# Substitutions in a minibinder against a RimI-like acetylase

The target was the ribosomal protein S18 acetylase RimI-like enzyme from Streptosporangiaceae.

Target sequence: MGCVEDTVNGGASVKVRAATVDDIPELVRLREILDRRMRADEGGYPVYDGWQEAYARSLRERMGAPDVAVFVIDRPDGDGLAACGMGFIYERFPGPVLPDGRFGYVLGMTTDPAYRRRGYGRAILEALLDWYRANGVRRVDLHATSDGEPLYRAFGFDAHYPALTWVDPAP

Starting minibinder: MEELLDELFNALEEPQNPKKYAKEAREIIKELKKKGEFTERARKKAKRVLYAITFYLFEDGQEEEAKKLYKEVQENL

Backbone model:
Amino acid sequence: MGCVEDTVNGGASVKVRAATVDDIPELVRLREILDRRMRADEGGYPVYDGWQEAYARSLRERMGAPDVAVFVIDRPDGDGLAACGMGFIYERFPGPVLPDGRFGYVLGMTTDPAYRRRGYGRAILEALLDWYRANGVRRVDLHATSDGEPLYRAFGFDAHYPALTWVDPAP
Amino acid sequence: MEELLDELFNALEEPQNPKKYAKEAREIIKELKKKGEFTERARKKAKRVLYAITFYLFEDGQEEEAKKLYKEVQENL
């Protein structure tokens, strides 16, 4: 009884782990999937040449930093990743609500479509929230796709103010 | 009775049939209201469960059903 539940959480063996540099090619692939989904939701933004290499370089430089978490789930039936998600800790001026000025931002939440409905997005979100709690970060923001938004709301994310974006119209 | 909502939420870690879970959640909510036990805490638990079910309806490709449930939770709970 306890052995099954110790090795299988929620009826499935879902193992969230920290990413390593060996995961970077798969992280780039999952970012492409997410980016296509987000552009479909938001009507499109330009895609810049060289973004994959810039993304990989930034991951290599920042993965392992204390203000960055990159969590992944391996594919159960082969090499590669089934899912990933990332968290950043940012510092702002301290204030009455954020005495240390620290807040979190979650991004890069992606599950490969072939591995959906396995609880992977939930498992990664739980790991990120645990990571934020362990770091004393009590306010965390994100931008959600329309089909991902209910997951975040299930974990208590809410929309208090509209998020607004300025894109410089200058050529 | 509201702990059944916690159990249902935990069961949703690997949902096979989100419509079935939606039916179960609605039955639990109905019973809580009937007994006068649909407290603010029970309401929060119900929202959490129904939002999670909405997510899995989207993942299951049931977009219209997911949108209907999402709106129901936003407006009525």

All structures and changes in binding described here were predicted by computation, and none was measured.

## Trial 1: Phe58→Lys

Phe58→Lys, in the binder's third helix, left predicted binding about the same. Lysine lay against the target's Asp147 and Pro150, as the ring had, and added a salt bridge to Asp147. That gain may have been offset as binder Glu63 came near the same negative charge and Phe55 and Tyr70 lost some packing. Phe58 stayed.

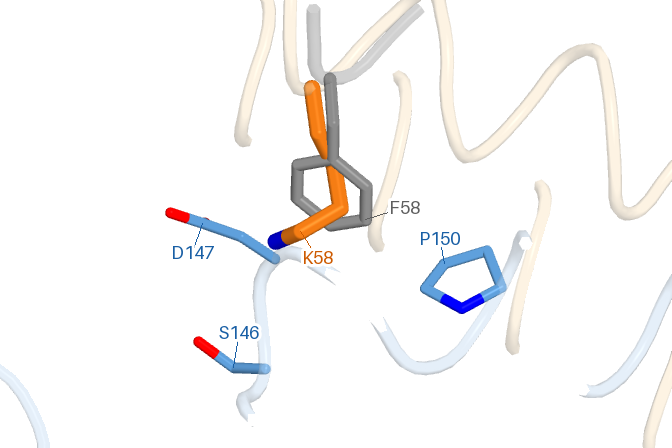
Phe58→Lys beside target Ser146, Asp147 and Pro150, with the old side chain gray, the new one orange and target residues blue. Each close-up shows one of several predicted models, with close polar atoms joined by dashes; the discussion ignores those that don't recur across predictions.

## Trial 2: Asp60→Gln

Asp60→Gln made a poorer predicted binder. Aspartate, in the third helix, had formed a salt bridge with the target's Arg117, which a neutral amide cannot do. That loss was a plausible cause, but the variant could not be placed reliably on the target. It was dropped.

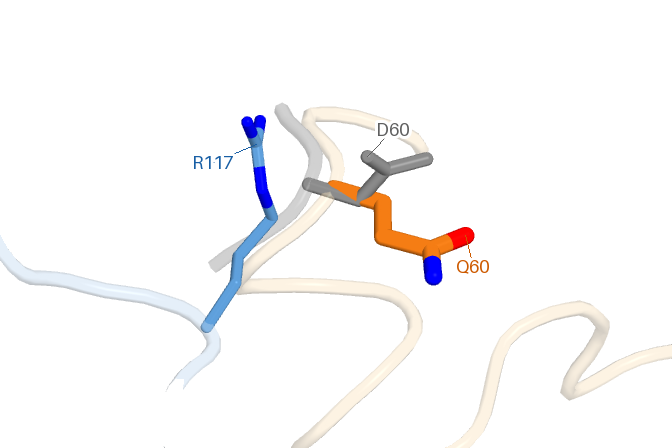
Asp60→Gln with target Arg117.

## Trial 3: Ala52→Tyr/Phe55→Tyr/Phe58→Tyr

With Ala52→Tyr/Phe55→Tyr/Phe58→Tyr, all in the third helix, the design was a better predicted binder. Ala52 had only grazed the target's Pro150 and Ala154, whereas tyrosine reached Arg122 and Leu151. Tyr55 held on to target Pro150 and Leu151 but left Gly148, and Tyr58 added Ser146 to its neighbours Asp147 and Pro150. Filling the space beside the small alanine was an attractive explanation, though no substitution could be credited alone. This became the working design.

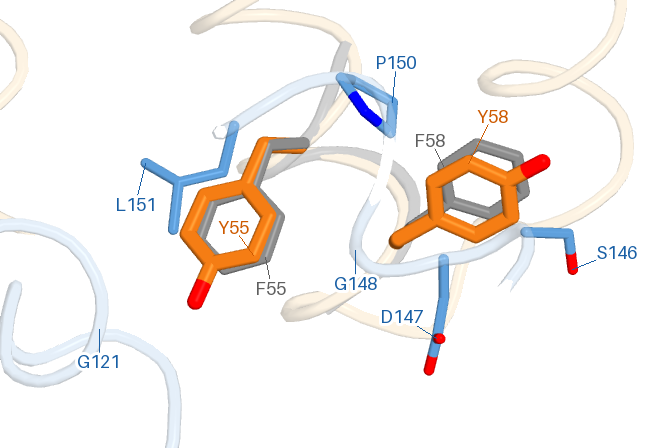
Phe55→Tyr and Phe58→Tyr near target Ser146, Asp147, Gly148, Pro150 and Leu151.

## Trial 4: Glu13→Asp/Lys35→Ala

Glu13→Asp/Lys35→Ala gave a better predicted binder. In the loop after the binder's first helix, the shorter aspartate preserved the salt bridge to target Arg122 while giving up packing against that residue and Gly10. Position 35, in the second helix, had no lasting contact with the target in either form. The contacts did not explain the gain, and both substitutions were carried forward.

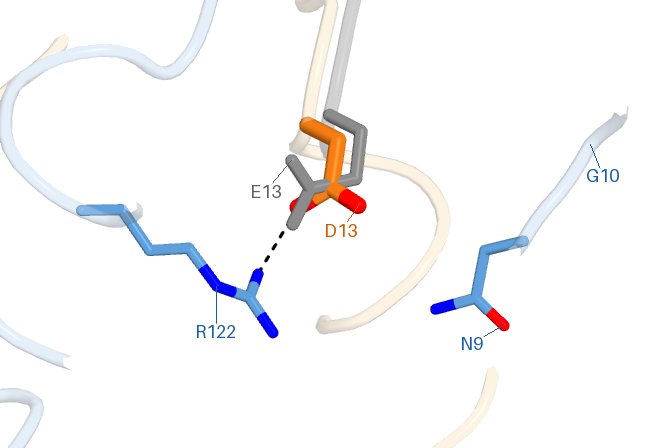
Glu13→Asp with target Asn9, Gly10 and Arg122.

## Trial 5: Tyr51→Lys/Asp60→Glu

Tyr51→Lys/Asp60→Glu produced a far poorer predicted binder, with no dependable model of the complex. Tyr51, in the third helix, had rested on the target's Arg153 and Ala154, so lysine may have brought like charges together. Glutamate retained the charge that Asp60 offered target Arg117, but on a longer arm. Either could have been responsible, and neither was kept.

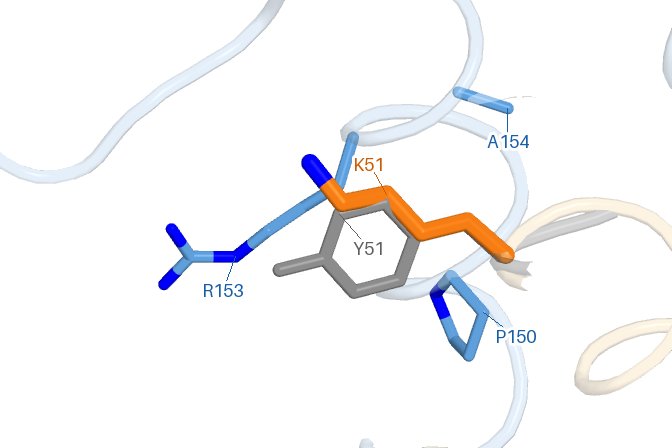
Tyr51→Lys near target Pro150, Arg153 and Ala154.

## Trial 6: Tyr52→Arg

Tyr52→Arg was a far poorer predicted binder than the working design. The ring had lain against the target's Arg122 and Leu151, and a positive side chain probably suited neither the arginine's charge nor the leucine's nonpolar surface. The variant's position on the target was too uncertain to confirm this. Tyr52 remained.

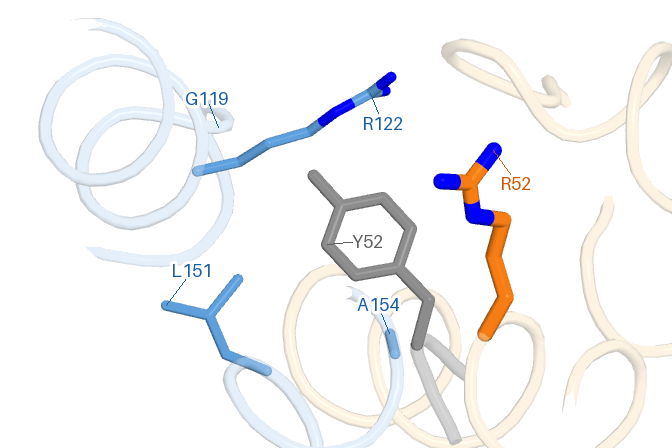
Tyr52→Arg among target Gly119, Arg122, Leu151 and Ala154.

## Trial 7: Arg48→Asn/Tyr58→Lys/Glu59→Leu

A poorer predicted binder came from Arg48→Asn/Tyr58→Lys/Glu59→Leu, all along the third helix. Asn48 still touched target Ala154, and Lys58 traded contact with Ser146 for a salt bridge to Asp147. Leu59 stayed against target Arg116 and Arg117 and bonded to the latter through its own backbone, but lacked glutamate's side-chain hydrogen bond and complementary charge. Those losses may have outweighed extra packing by binder Phe9 and Tyr52. The set was discarded.

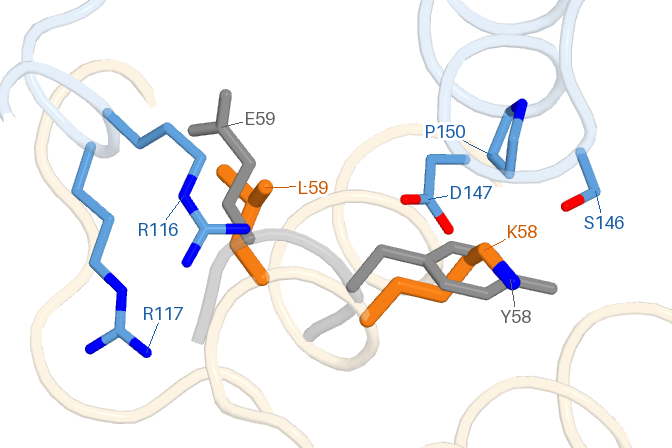
Tyr58→Lys and Glu59→Leu with target Arg116, Arg117, Ser146, Asp147 and Pro150.

## Trial 8: Arg48→Gln/Tyr58→Lys

Arg48→Gln/Tyr58→Lys was neither a better nor a poorer predicted binder. Gln48 replaced packing on target Ala154 with a hydrogen bond to its backbone. Lys58 touched target Asp147 and Pro150, this time without a salt bridge, and binder Glu63 again approached Asp147. Since Lys58 was tolerated here, the previous setback more likely involved Asn48 or Leu59. The working design was unchanged.

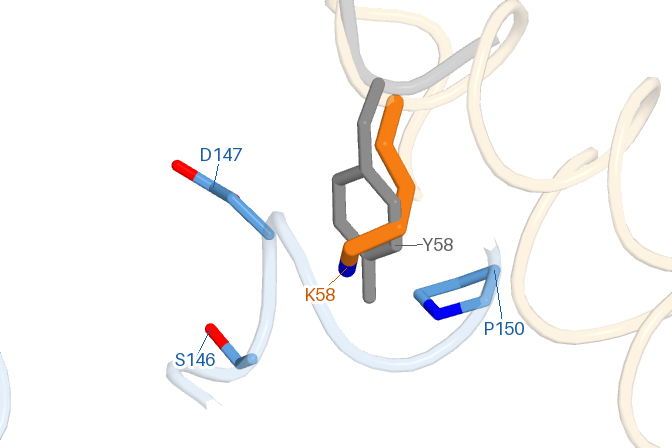
Tyr58→Lys beside target Ser146, Asp147 and Pro150.

## Trial 9: Asp60→Pro

Asp60→Pro resulted in a far poorer predicted binder. The aspartate's salt bridge to target Arg117 vanished, and proline made no stable contact. Binder Glu59 took over the pairing but lost its hydrogen bond to the Arg117 backbone and its packing on Arg116. Proline, which lacks a backbone amide hydrogen, may also have disturbed the helix. Asp60 was retained.

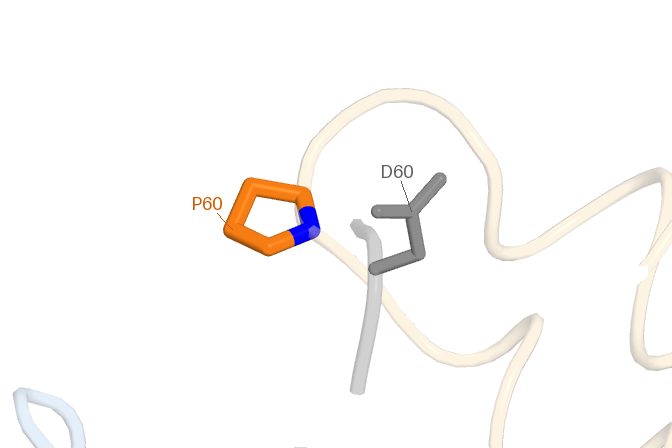
Asp60→Pro with the old binder laid onto the new pose, and no target residue close enough to be drawn.

## Trial 10: Tyr51→Gln/Glu59→Gln

The pair Tyr51→Gln/Glu59→Gln yielded a poorer predicted binder. Both glutamines preserved their predecessors' contacts, and Gln51 added a hydrogen bond to the backbone of target Ala154. Elsewhere, binder Pro18 reached target Arg117, but Tyr70, in the fourth helix, lost its hydrogen bond and packing with Arg153. That loss, or the removal of negative charge beside the target's Arg116 and Arg117, could have been the cost. Neither substitution was adopted.

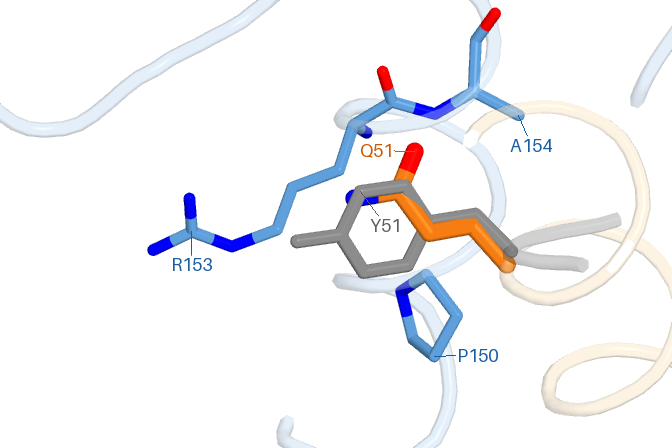
Tyr51→Gln near target Pro150, Arg153 and Ala154.

## Trial 11: Phe9→Val/Tyr56→Phe

Phe9→Val/Tyr56→Phe also made a poorer predicted binder. Phe9, in the first helix, had covered the target's Arg122 and Phe155, while the smaller valine offered only a backbone hydrogen bond to Arg122. In the third helix, Phe56 still met target Arg117 but had no hydroxyl to bond to the Gly119 backbone. Either loss could have mattered, and both original residues stayed.

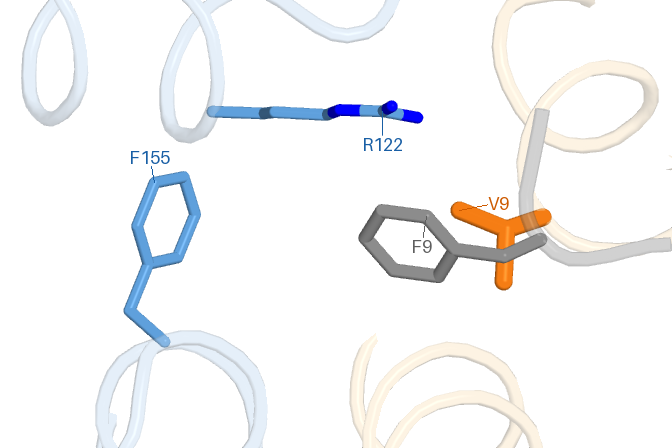
Phe9→Val with target Arg122 and Phe155.

## Trial 12: Asp13→Glu

Asp13→Glu, a return to the starting residue, gave a poorer predicted binder. Glutamate kept the salt bridge to target Arg122 and added packing against it and Asn9, but its longer reach brought it near the target's Glu126. Repulsion there may have been why aspartate did better, and the result suggested that Asp13 had contributed to the gain in trial 4. It was kept.

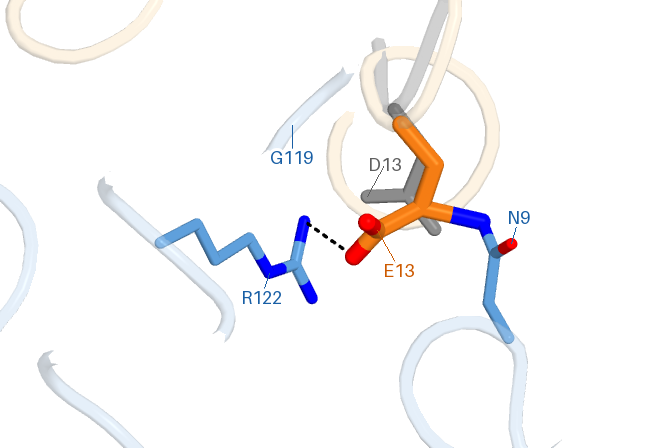
Asp13→Glu with target Asn9, Gly119 and Arg122.

## Trial 13: Tyr51→Leu

Tyr51→Leu was a comparable predicted binder. Leucine maintained the contacts with target Arg153 and Ala154 and picked up Pro150, which binder Tyr55 let go. Nonpolar bulk apparently sufficed here without an aromatic ring. The working design kept Tyr51.

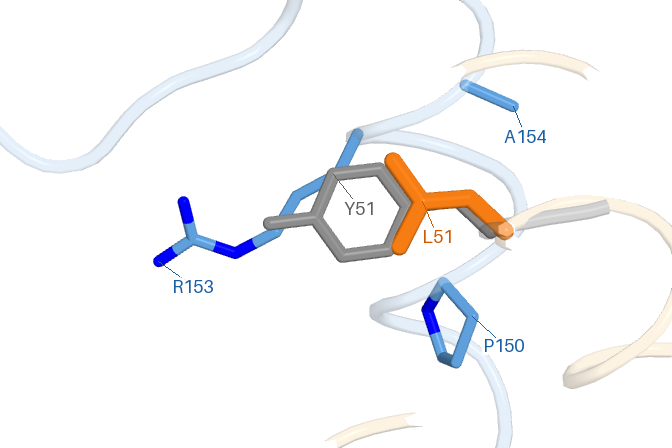
Tyr51→Leu beside target Pro150, Arg153 and Ala154.

## Trial 14: Glu14→Met

Glu14→Met made a far better predicted binder. Neither side chain at this loop position touched the target consistently, but the neighbours' contacts changed. Binder Pro15 settled against target Arg117 and Arg118, and Gln16 formed a hydrogen bond to the Arg117 backbone. Meanwhile binder Asp13 lost its salt bridge to Arg122, and Glu59 its packing on Arg117. The benefit was presumably indirect, through a repositioned loop. This became the working design.

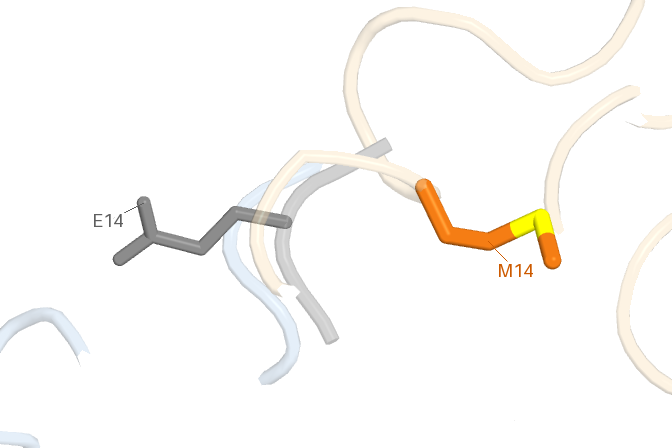
Glu14→Met with the old binder laid onto the new pose, and no target residue near enough to be drawn.

## Trial 15: Phe9→Tyr/Arg48→Lys/Tyr52→Lys

With Phe9→Tyr/Arg48→Lys/Tyr52→Lys came a far poorer predicted binder and no trustworthy bound arrangement. Phe9 had contacted target Arg122 and Phe155, Arg48 had touched Ala154, and Tyr52 had lain on Leu151 and Arg122, hydrogen bonding to the latter. Lys52 was the likeliest culprit, given the result with arginine there, but the other changes could not be cleared. None was kept.

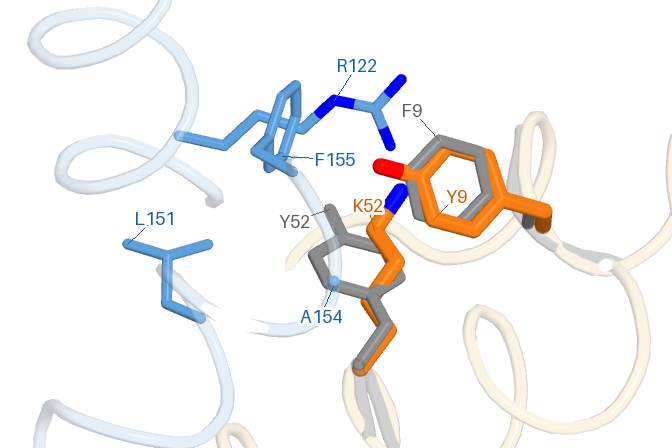
Phe9→Tyr and Tyr52→Lys, with the variant laid onto the earlier design's pose, near target Arg122, Leu151, Ala154 and Phe155.

## Trial 16: Phe9→Met/Pro15→Ala/Tyr58→Leu

Phe9→Met/Pro15→Ala/Tyr58→Leu was a far poorer predicted binder. Met9 retained the backbone hydrogen bond to target Arg122 but not the packing on Arg122 and Phe155. Ala15 only brushed target Arg117, giving up proline's backbone hydrogen bond and its fit against Arg117 and Arg118, while Leu58 lost Ser146. Binder Asn10 and Tyr55 also shed contacts, though Tyr52 and Glu59 gained some. With losses so widespread, no single cause stood out, and the variant was set aside.

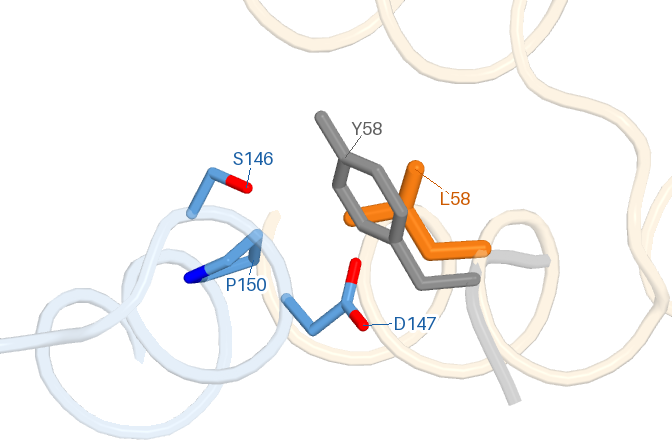
Tyr58→Leu with target Ser146, Asp147 and Pro150.

## The final design and what the target wants

The best design came from trial 14 and carried Glu13→Asp/Glu14→Met/Lys35→Ala/Ala52→Tyr/Phe55→Tyr/Phe58→Tyr. It was a far better predicted binder than the start, with a confidently modelled interface.

Final minibinder: MEELLDELFNALDMPQNPKKYAKEAREIIKELKKAGEFTERARKKAKRVLYYITYYLYEDGQEEEAKKLYKEVQENL

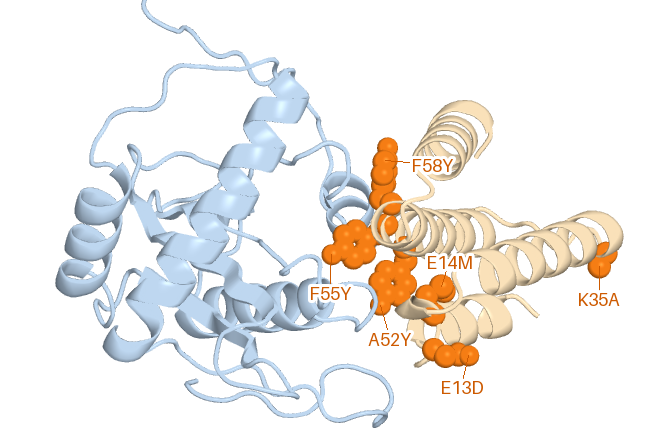
The whole final complex, with the target pale blue, the binder pale orange and the side chains that differ from the start shown as orange spheres.

The predictions favored a third helix that laid bulky side chains over the target's Ser146–Ala154 stretch: tyrosines at binder positions 52, 55 and 58, and tyrosine or leucine at 51. Position 58 also tolerated lysine. Binder Tyr70 added hydrogen bonds to target Glu149 and Arg153.

Around the target's Arg116 and Arg117, they favored aspartate at binder position 60 and, less certainly, Glu59 and Tyr56. Near target Arg122 they favored Phe9, although it was never changed alone, and aspartate over glutamate at 13, a preference tested only before Met14 arrived. Methionine at 14 was favored apparently for letting Pro15 and Gln16 engage the target's Arg117 loop.

The predictions argued against positive charge at binder position 52, against replacing Asp60 and, more tentatively, against giving up the ring at position 9. An added salt bridge or hydrogen bond did not by itself make a better predicted binder.